The target is RNA-dependent RNA polymerase 1 from Fagales, possibly a single domain of it.

Target sequence: MYNIALHFGYQTSRESFSVLWKQENVFVEFDSKKRNLYFDFPYLSEKYKPEISYENIWQIQHHQPRGQAKNFLLIPLLGAPRIYVEDHTRHWVREVDFTSSCCIGQSSALCLEVPQKEQLPKFHGDFVSYKKNEGPFAQEDNHAELKS

Starting minibinder, the first template: MSEYARRIRAAIDNLKLQLRDTFGASAARPTATVEEHEDGDLRYATVTVTGEDADGDTWTLIATVPDDRRRQ

Predicted complex (target, then binder):
Amino acid sequence: MYNIALHFGYQTSRESFSVLWKQENVFVEFDSKKRNLYFDFPYLSEKYKPEISYENIWQIQHHQPRGQAKNFLLIPLLGAPRIYVEDHTRHWVREVDFTSSCCIGQSSALCLEVPQKEQLPKFHGDFVSYKKNEGPFAQEDNHAELKS
Amino acid sequence: MSEYARRIRAAIDNLKLQLRDTFGASAARPTATVEEHEDGDLRYATVTVTGEDADGDTWTLIATVPDDRRRQ
């Protein structure tokens, strides 16, 4: 998926998302072979690739507001994304959180703004929401509300 | 019923409660879609529940349930 708006942050209510960091015109890939979700974008003269393993995705929430051209995919995060930067030899190398205040690493969720015509990505992985017990449904703020 | 089937049923029930209690959405008909997958030795089911809220917005929740045959 090309030209996607990517927001990292946390959900404050079922309809509200507090943005810590955002990027426009992001390439998004749900890679079923590697079993990860990754993003590819230029930032400050570098190319960055945050990655999230499917095992760290316990749920996907798809919101389709009536009469709007954009839909929203909200993905709660169980852990910080792995971040890669492309070096001068065009190899991907592990990198620290490049945002000024570790905004990606502090995020509990991400939100993608997708065109309504985009199909919901198909998952072929074990991002089990029940991996260790009651899992994410045991969170006190399961009303899709995270502190802001 | 098997442990796998119980976990799938529990996932459906939990997603329905989340739709109602968190998103204010009533589950659509059919209430849930279950899709089984095999990828090598990995077996799992994808559970999808969709509903509409009072504003007519559609909400879809998706979760994966592994088939752990070792627990049988």

All structures and binding effects described here are computed, and none has been measured.

The first design carries L15W and F23Y, and its predicted affinity is reduced. Both mutations lie in the binder's helix. L15 only grazes the target's Q59, whereas W15 rests against Q59 and W58. Y23 keeps the backbone hydrogen bond to the target's R14 but gives up the contact with Q61. The pose shifts and the binder's Y44 leaves the target's H124, so the added bulk may cost more than it gains.

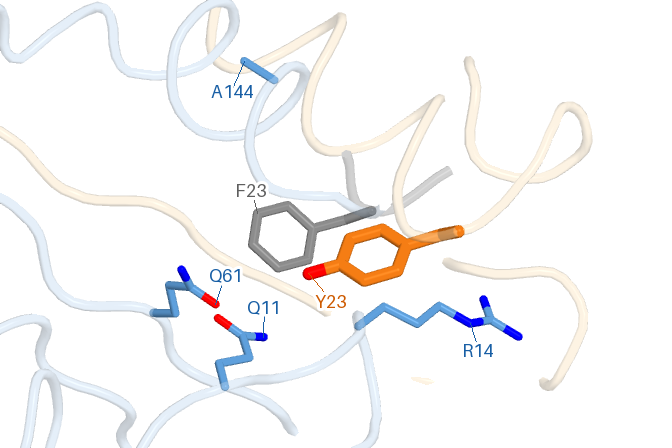
F23Y near the target's R14 and Q61, with the old side chain gray, the new one orange and target residues blue. Dashes in these pictures mark polar contacts in a single prediction; a bond that most other predictions lack is treated as absent in the text.

Swapped into the template, F23W, L61K and A63L severely impair predicted binding. In the template, F23 on the helix and L61 on the third strand both lean on the target's Q61, while A63 just reaches its W58. The variant cannot be placed reliably on the target, so there are no new contacts to interpret.

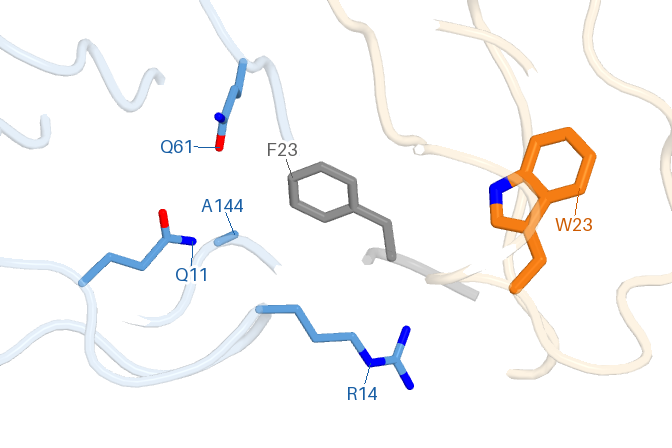
F23W laid onto the template's pose, near the target's R14 and Q61.

Relative to the template, F23Y, L42K and L61F make a poorer predicted binder. Y23 now hydrogen bonds to the backbone of the target's R14 but again loses Q61, which F61 still touches. On the second strand, K42 puts a positive charge beside the target's R35 without gaining a salt bridge. The shifted pose adds helix contacts with R14 and eases repulsion near the target's E15, apparently too little to compensate.

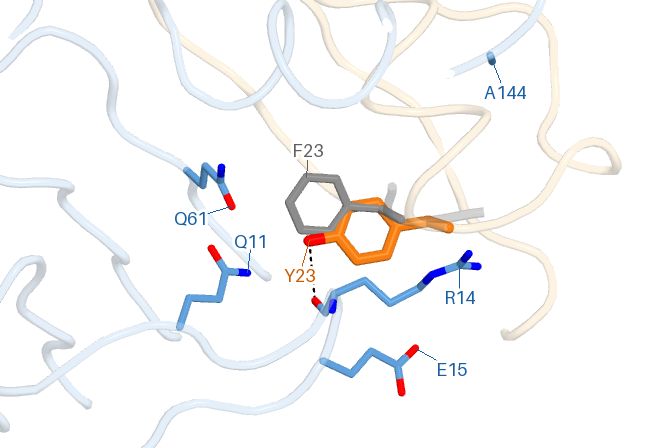
F23Y with the target's R14, E15 and Q61.

Predicted affinity falls sharply after Q18A and D55E, and no dependable pose emerges. Alanine cannot make the hydrogen bond from the helix's Q18 to the target's Q59. The loop mutation D55E preserves a negative charge that already sits close to the target's E15. Either could contribute.

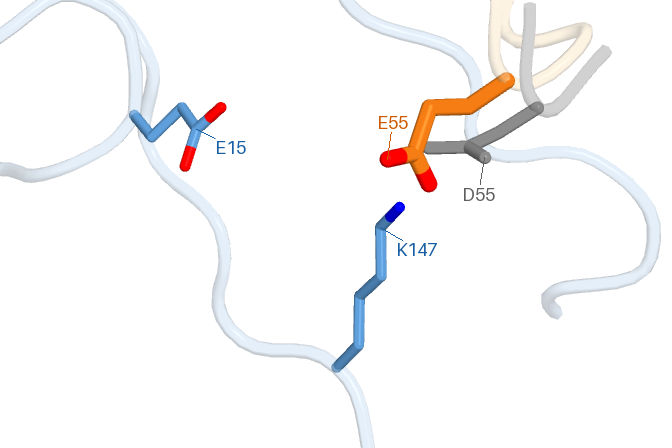
D55E with the target's E15 and K147.

Introducing D39E, L42R and T64S boosts predicted binding. L42 hardly engages the target, but R42 forms a salt bridge with its D126 and lies along its R35, despite the like charge. On the third strand, T64 simply rests on the target's F127. In the shifted pose, S64 also touches D126 and hydrogen bonds with the F127 backbone and with S129. E39, on the first strand, remains peripheral, so the gain probably comes from positions 42 and 64. All three mutations enter the template.

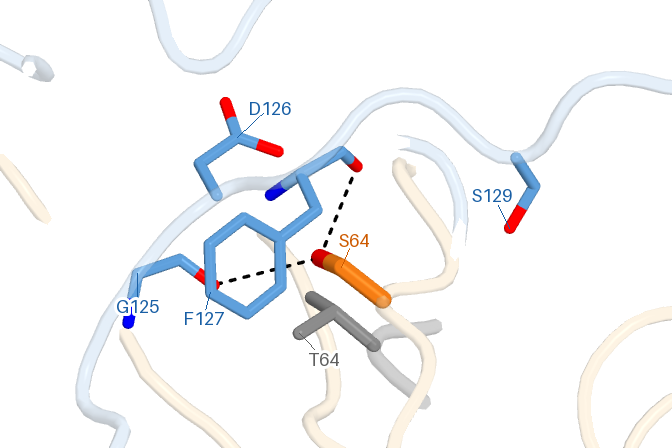
T64S with the target's G125, D126, F127 and S129.

H37I and A63N make a better predicted binder than this new template. On the first strand, I37 keeps the contact that histidine made with the target's H124. A63 only brushes the target's W58, whereas N63 lies against its Q59 and hydrogen bonds to it, a natural pairing of amides. The pose also adjusts, giving the binder's E35 a salt bridge to the target's K122. Both mutations are carried forward, though their shares cannot be separated.

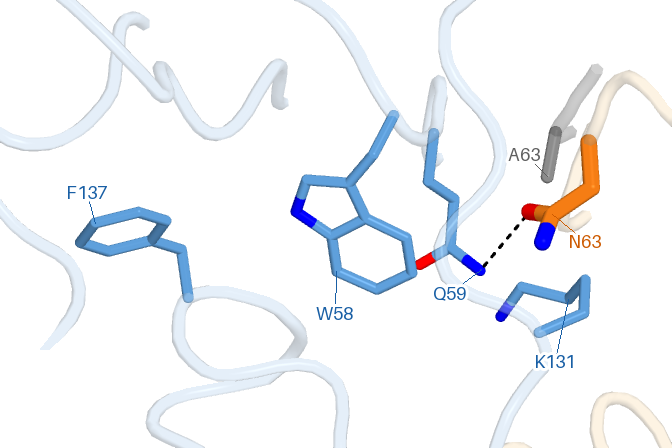
A63N with the target's W58 and Q59.

With D21L and I62R, predicted affinity is greatly reduced. Helix position 21 makes no lasting contact either way. I62 pairs its backbone with the target's I60 and sets its side chain against I60 and F123. Arginine keeps the backbone pairing but loses both hydrophobic contacts, suggesting that a long, charged side chain suits this patch poorly. The binder's E35 salt bridge also goes.

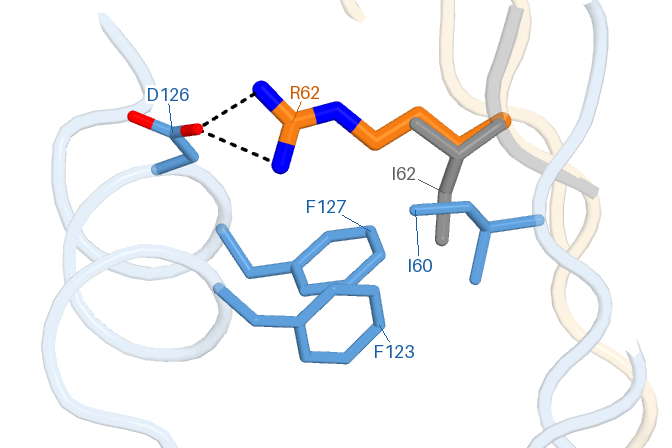
I62R with the target's I60 and F123, the template laid onto the new pose.

The combination Y44Q, D57E and I62V strongly impairs modelled binding. Y44, on the second strand, covers the target's G125 and D126, and glutamine trades this for a hydrogen bond to its R35. On the third strand, E57 keeps the hydrogen bond to the target's H63 but loses the one to the R66 backbone. The smaller V62 reaches the target's F123 but no longer the I60 side chain. Even the conservative swaps give something up.

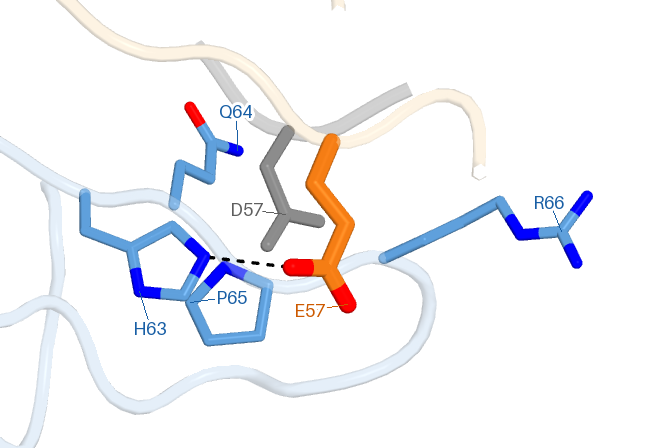
D57E with the target's H63, P65 and R66, the template laid onto the new pose.

R42K and S64A make a poorer predicted binder than the template. K42 remains near the target's positive R35 but loses the salt bridge to D126, leaving the repulsion seemingly uncompensated. In the template, S64 now hydrogen bonds to the backbone of the target's G125 and touches D126 and F127. Alanine has no hydroxyl for that bond and contacts V128 instead.

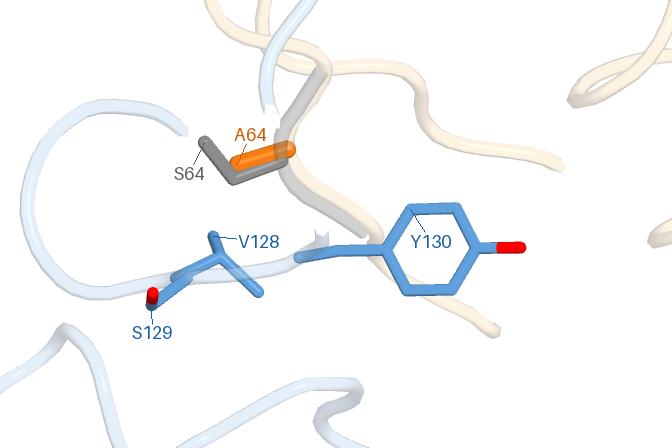
S64A with the target's V128, S129 and Y130, the template laid onto the new pose.

Predicted affinity drops steeply after T22I, I62W and N63E. The local contacts do not explain this well: the helix's I22 gains contact with the target's R14, W62 keeps I60 and F123 and adds H62, and E63 still hydrogen bonds to Q59. Elsewhere, the binder's R42 comes off the target's R35 and its L61 comes off Q59, perhaps because the bulk or the new charge is awkward to accommodate.

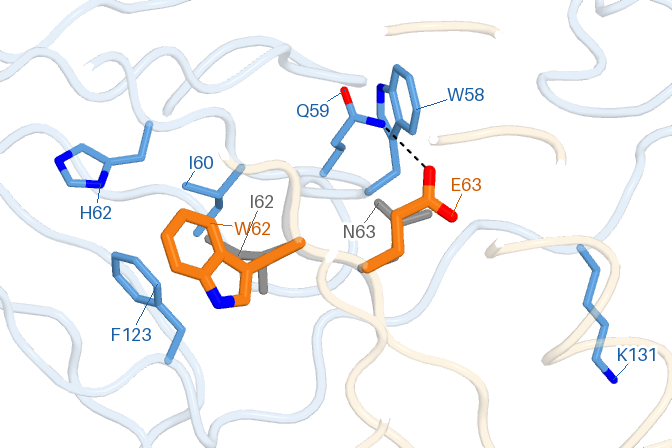
I62W and N63E with the target's Q59, I60, H62 and F123.

Placed in the template, W59E and I62R badly weaken predicted binding. W59, on the third strand, rests against the target's H63. Glutamate hydrogen bonds to that histidine but brings a negative charge close to the target's E15, and the binder's D57 loses its own bond to H63. R62 again abandons the target's I60 and F123 side chains, this time for L120.

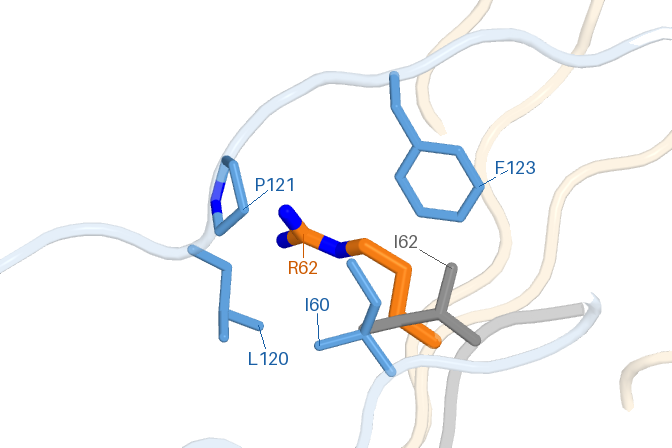
I62R with the target's I60, L120 and F123.

T58D, L61Y and I62M, all on the third strand, make a much poorer predicted binder. D58 keeps the backbone pairing with the target's Q64, Y61 still touches Q59 and Q61, and M62 adds F127 to the isoleucine's contacts. The pose shifts and the binder's F23 moves from the target's Q61 to E15, but the contacts offer little explanation for so large a loss.

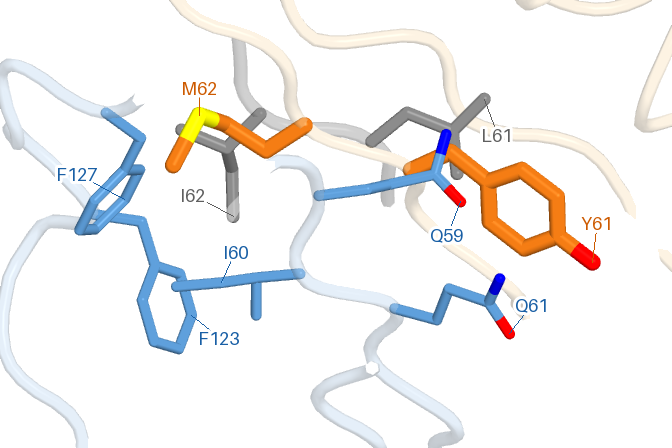
I62M and L61Y with the target's Q59, I60, Q61, F123 and F127.

After D21V, R29P and I62R, predicted affinity is reduced. Neither position 21 nor loop position 29 holds a consistent target contact, before or after. R62 once more leaves the target's I60 and F123 side chains, but it touches L120 and hydrogen bonds to the P121 backbone. That bond may soften the loss compared with the other I62R designs, although the accompanying mutations differ.

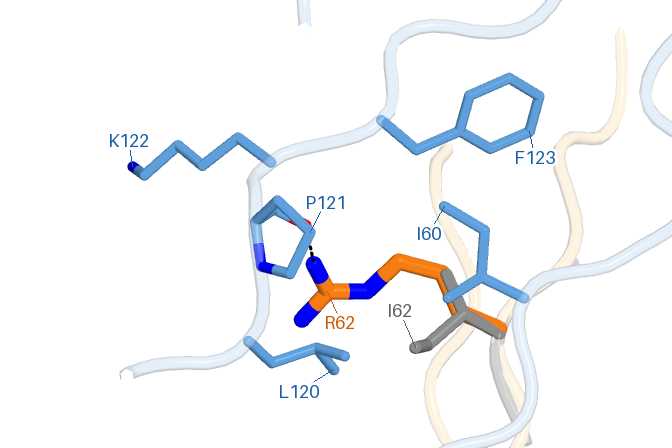
I62R with the target's I60, L120, P121 and F123.

Adding D21Y and L61F greatly impairs predicted binding. Y21 reaches the target's F137, where aspartate had no regular partner. F61, however, keeps only the target's Q61, whereas leucine spans both Q59 and Q61. The binder's F23 also loses Q61, as it does alongside Y61, so a ring at position 61 may crowd the neighbouring helix.

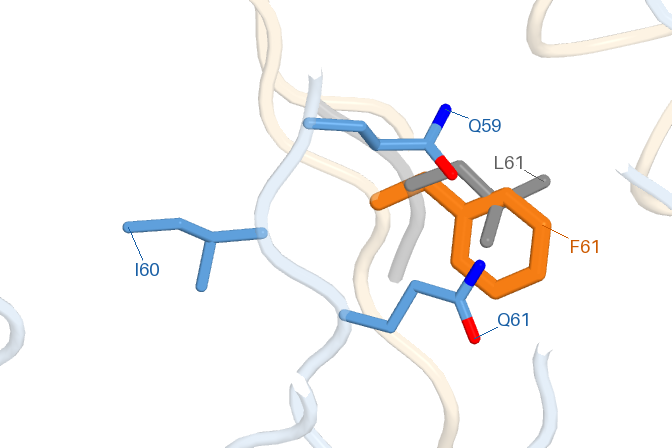
L61F with the target's Q59, I60 and Q61.

Relative to the template, Q18Y and D57Q make a far weaker predicted binder, with no trustworthy pose. The mutations replace the helix amide that bonds to the target's Q59 and the carboxylate that bonds to its H63 and R66 backbone. Losing either anchor could account for the result.

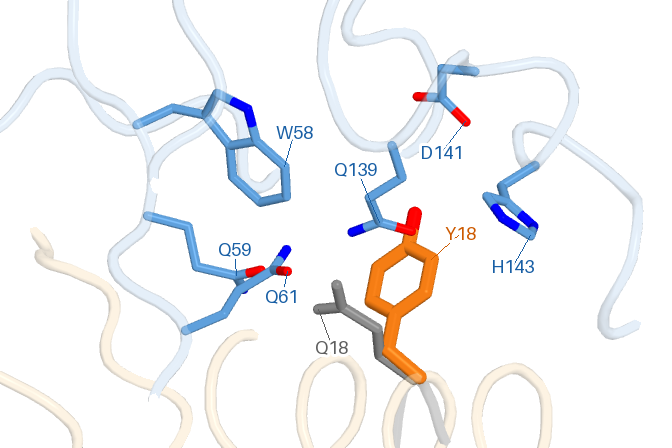
Q18Y laid onto the template's pose, near the target's W58, Q59 and Q61.

Predicted affinity improves after L15N and T22E, both in the helix. Where leucine only skims the target's Q59, N15 hydrogen bonds to it. E22, like threonine, has only marginal contact with the target's R14, though its charge is complementary. As the pose shifts, the binder's Y44 and N63 gain hydrogen bonds to the backbones of the target's G125 and W58, respectively, while the E35 salt bridge is lost. Both mutations are kept.

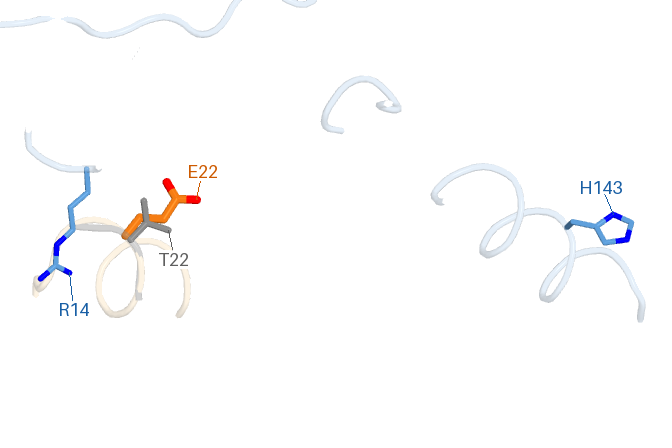
T22E with the target's R14 and H143.

This last design is the best of the run, with a confidently modelled interface and far better predicted binding than the start. It carries L15N, T22E, H37I, D39E, L42R, A63N and T64S.

Final sequence: MSEYARRIRAAIDNNKLQLRDEFGASAARPTATVEEIEEGDRRYATVTVTGEDADGDTWTLINSVPDDRRRQ

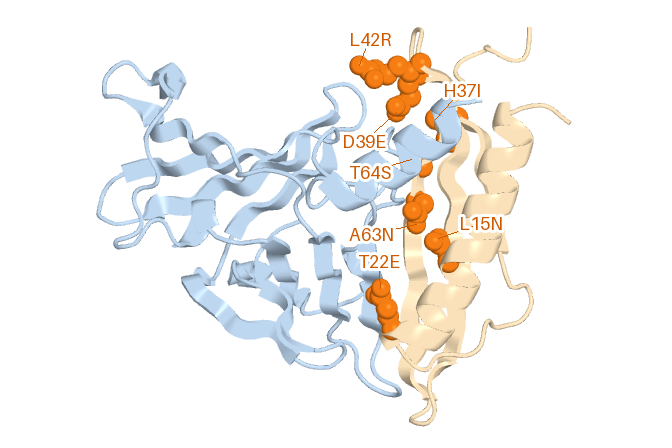
The final complex, with the target pale blue, the binder pale orange and side chains that differ from the start as orange spheres.

The predictions favor a binder whose third strand pairs with the target's strand, joining the backbones of T58, T60 and I62 to the target's Q64, H62 and I60. Along that strand they favor isoleucine at 62 against the target's I60 and F123, leucine at 61 across its Q59 and Q61, and W59 and D57 at its H63. The target's Q59 appears to want neutral amides, supplied by N15, Q18 and N63, with the binder's F23 resting on nearby Q61. At the target's H124 to F127 loop, the preferred arrangement is I37 against H124, an aromatic Y44 over the backbone, R42 reaching D126 and a small hydroxyl at 64.

The predictions argue against larger rings at binder position 23, aromatics or lysine at 61, any tested replacement of I62, lysine at 42, an added acid near the target's E15, and giving up Q18 or D57. Because every design combines mutations, each single-position preference remains an inference.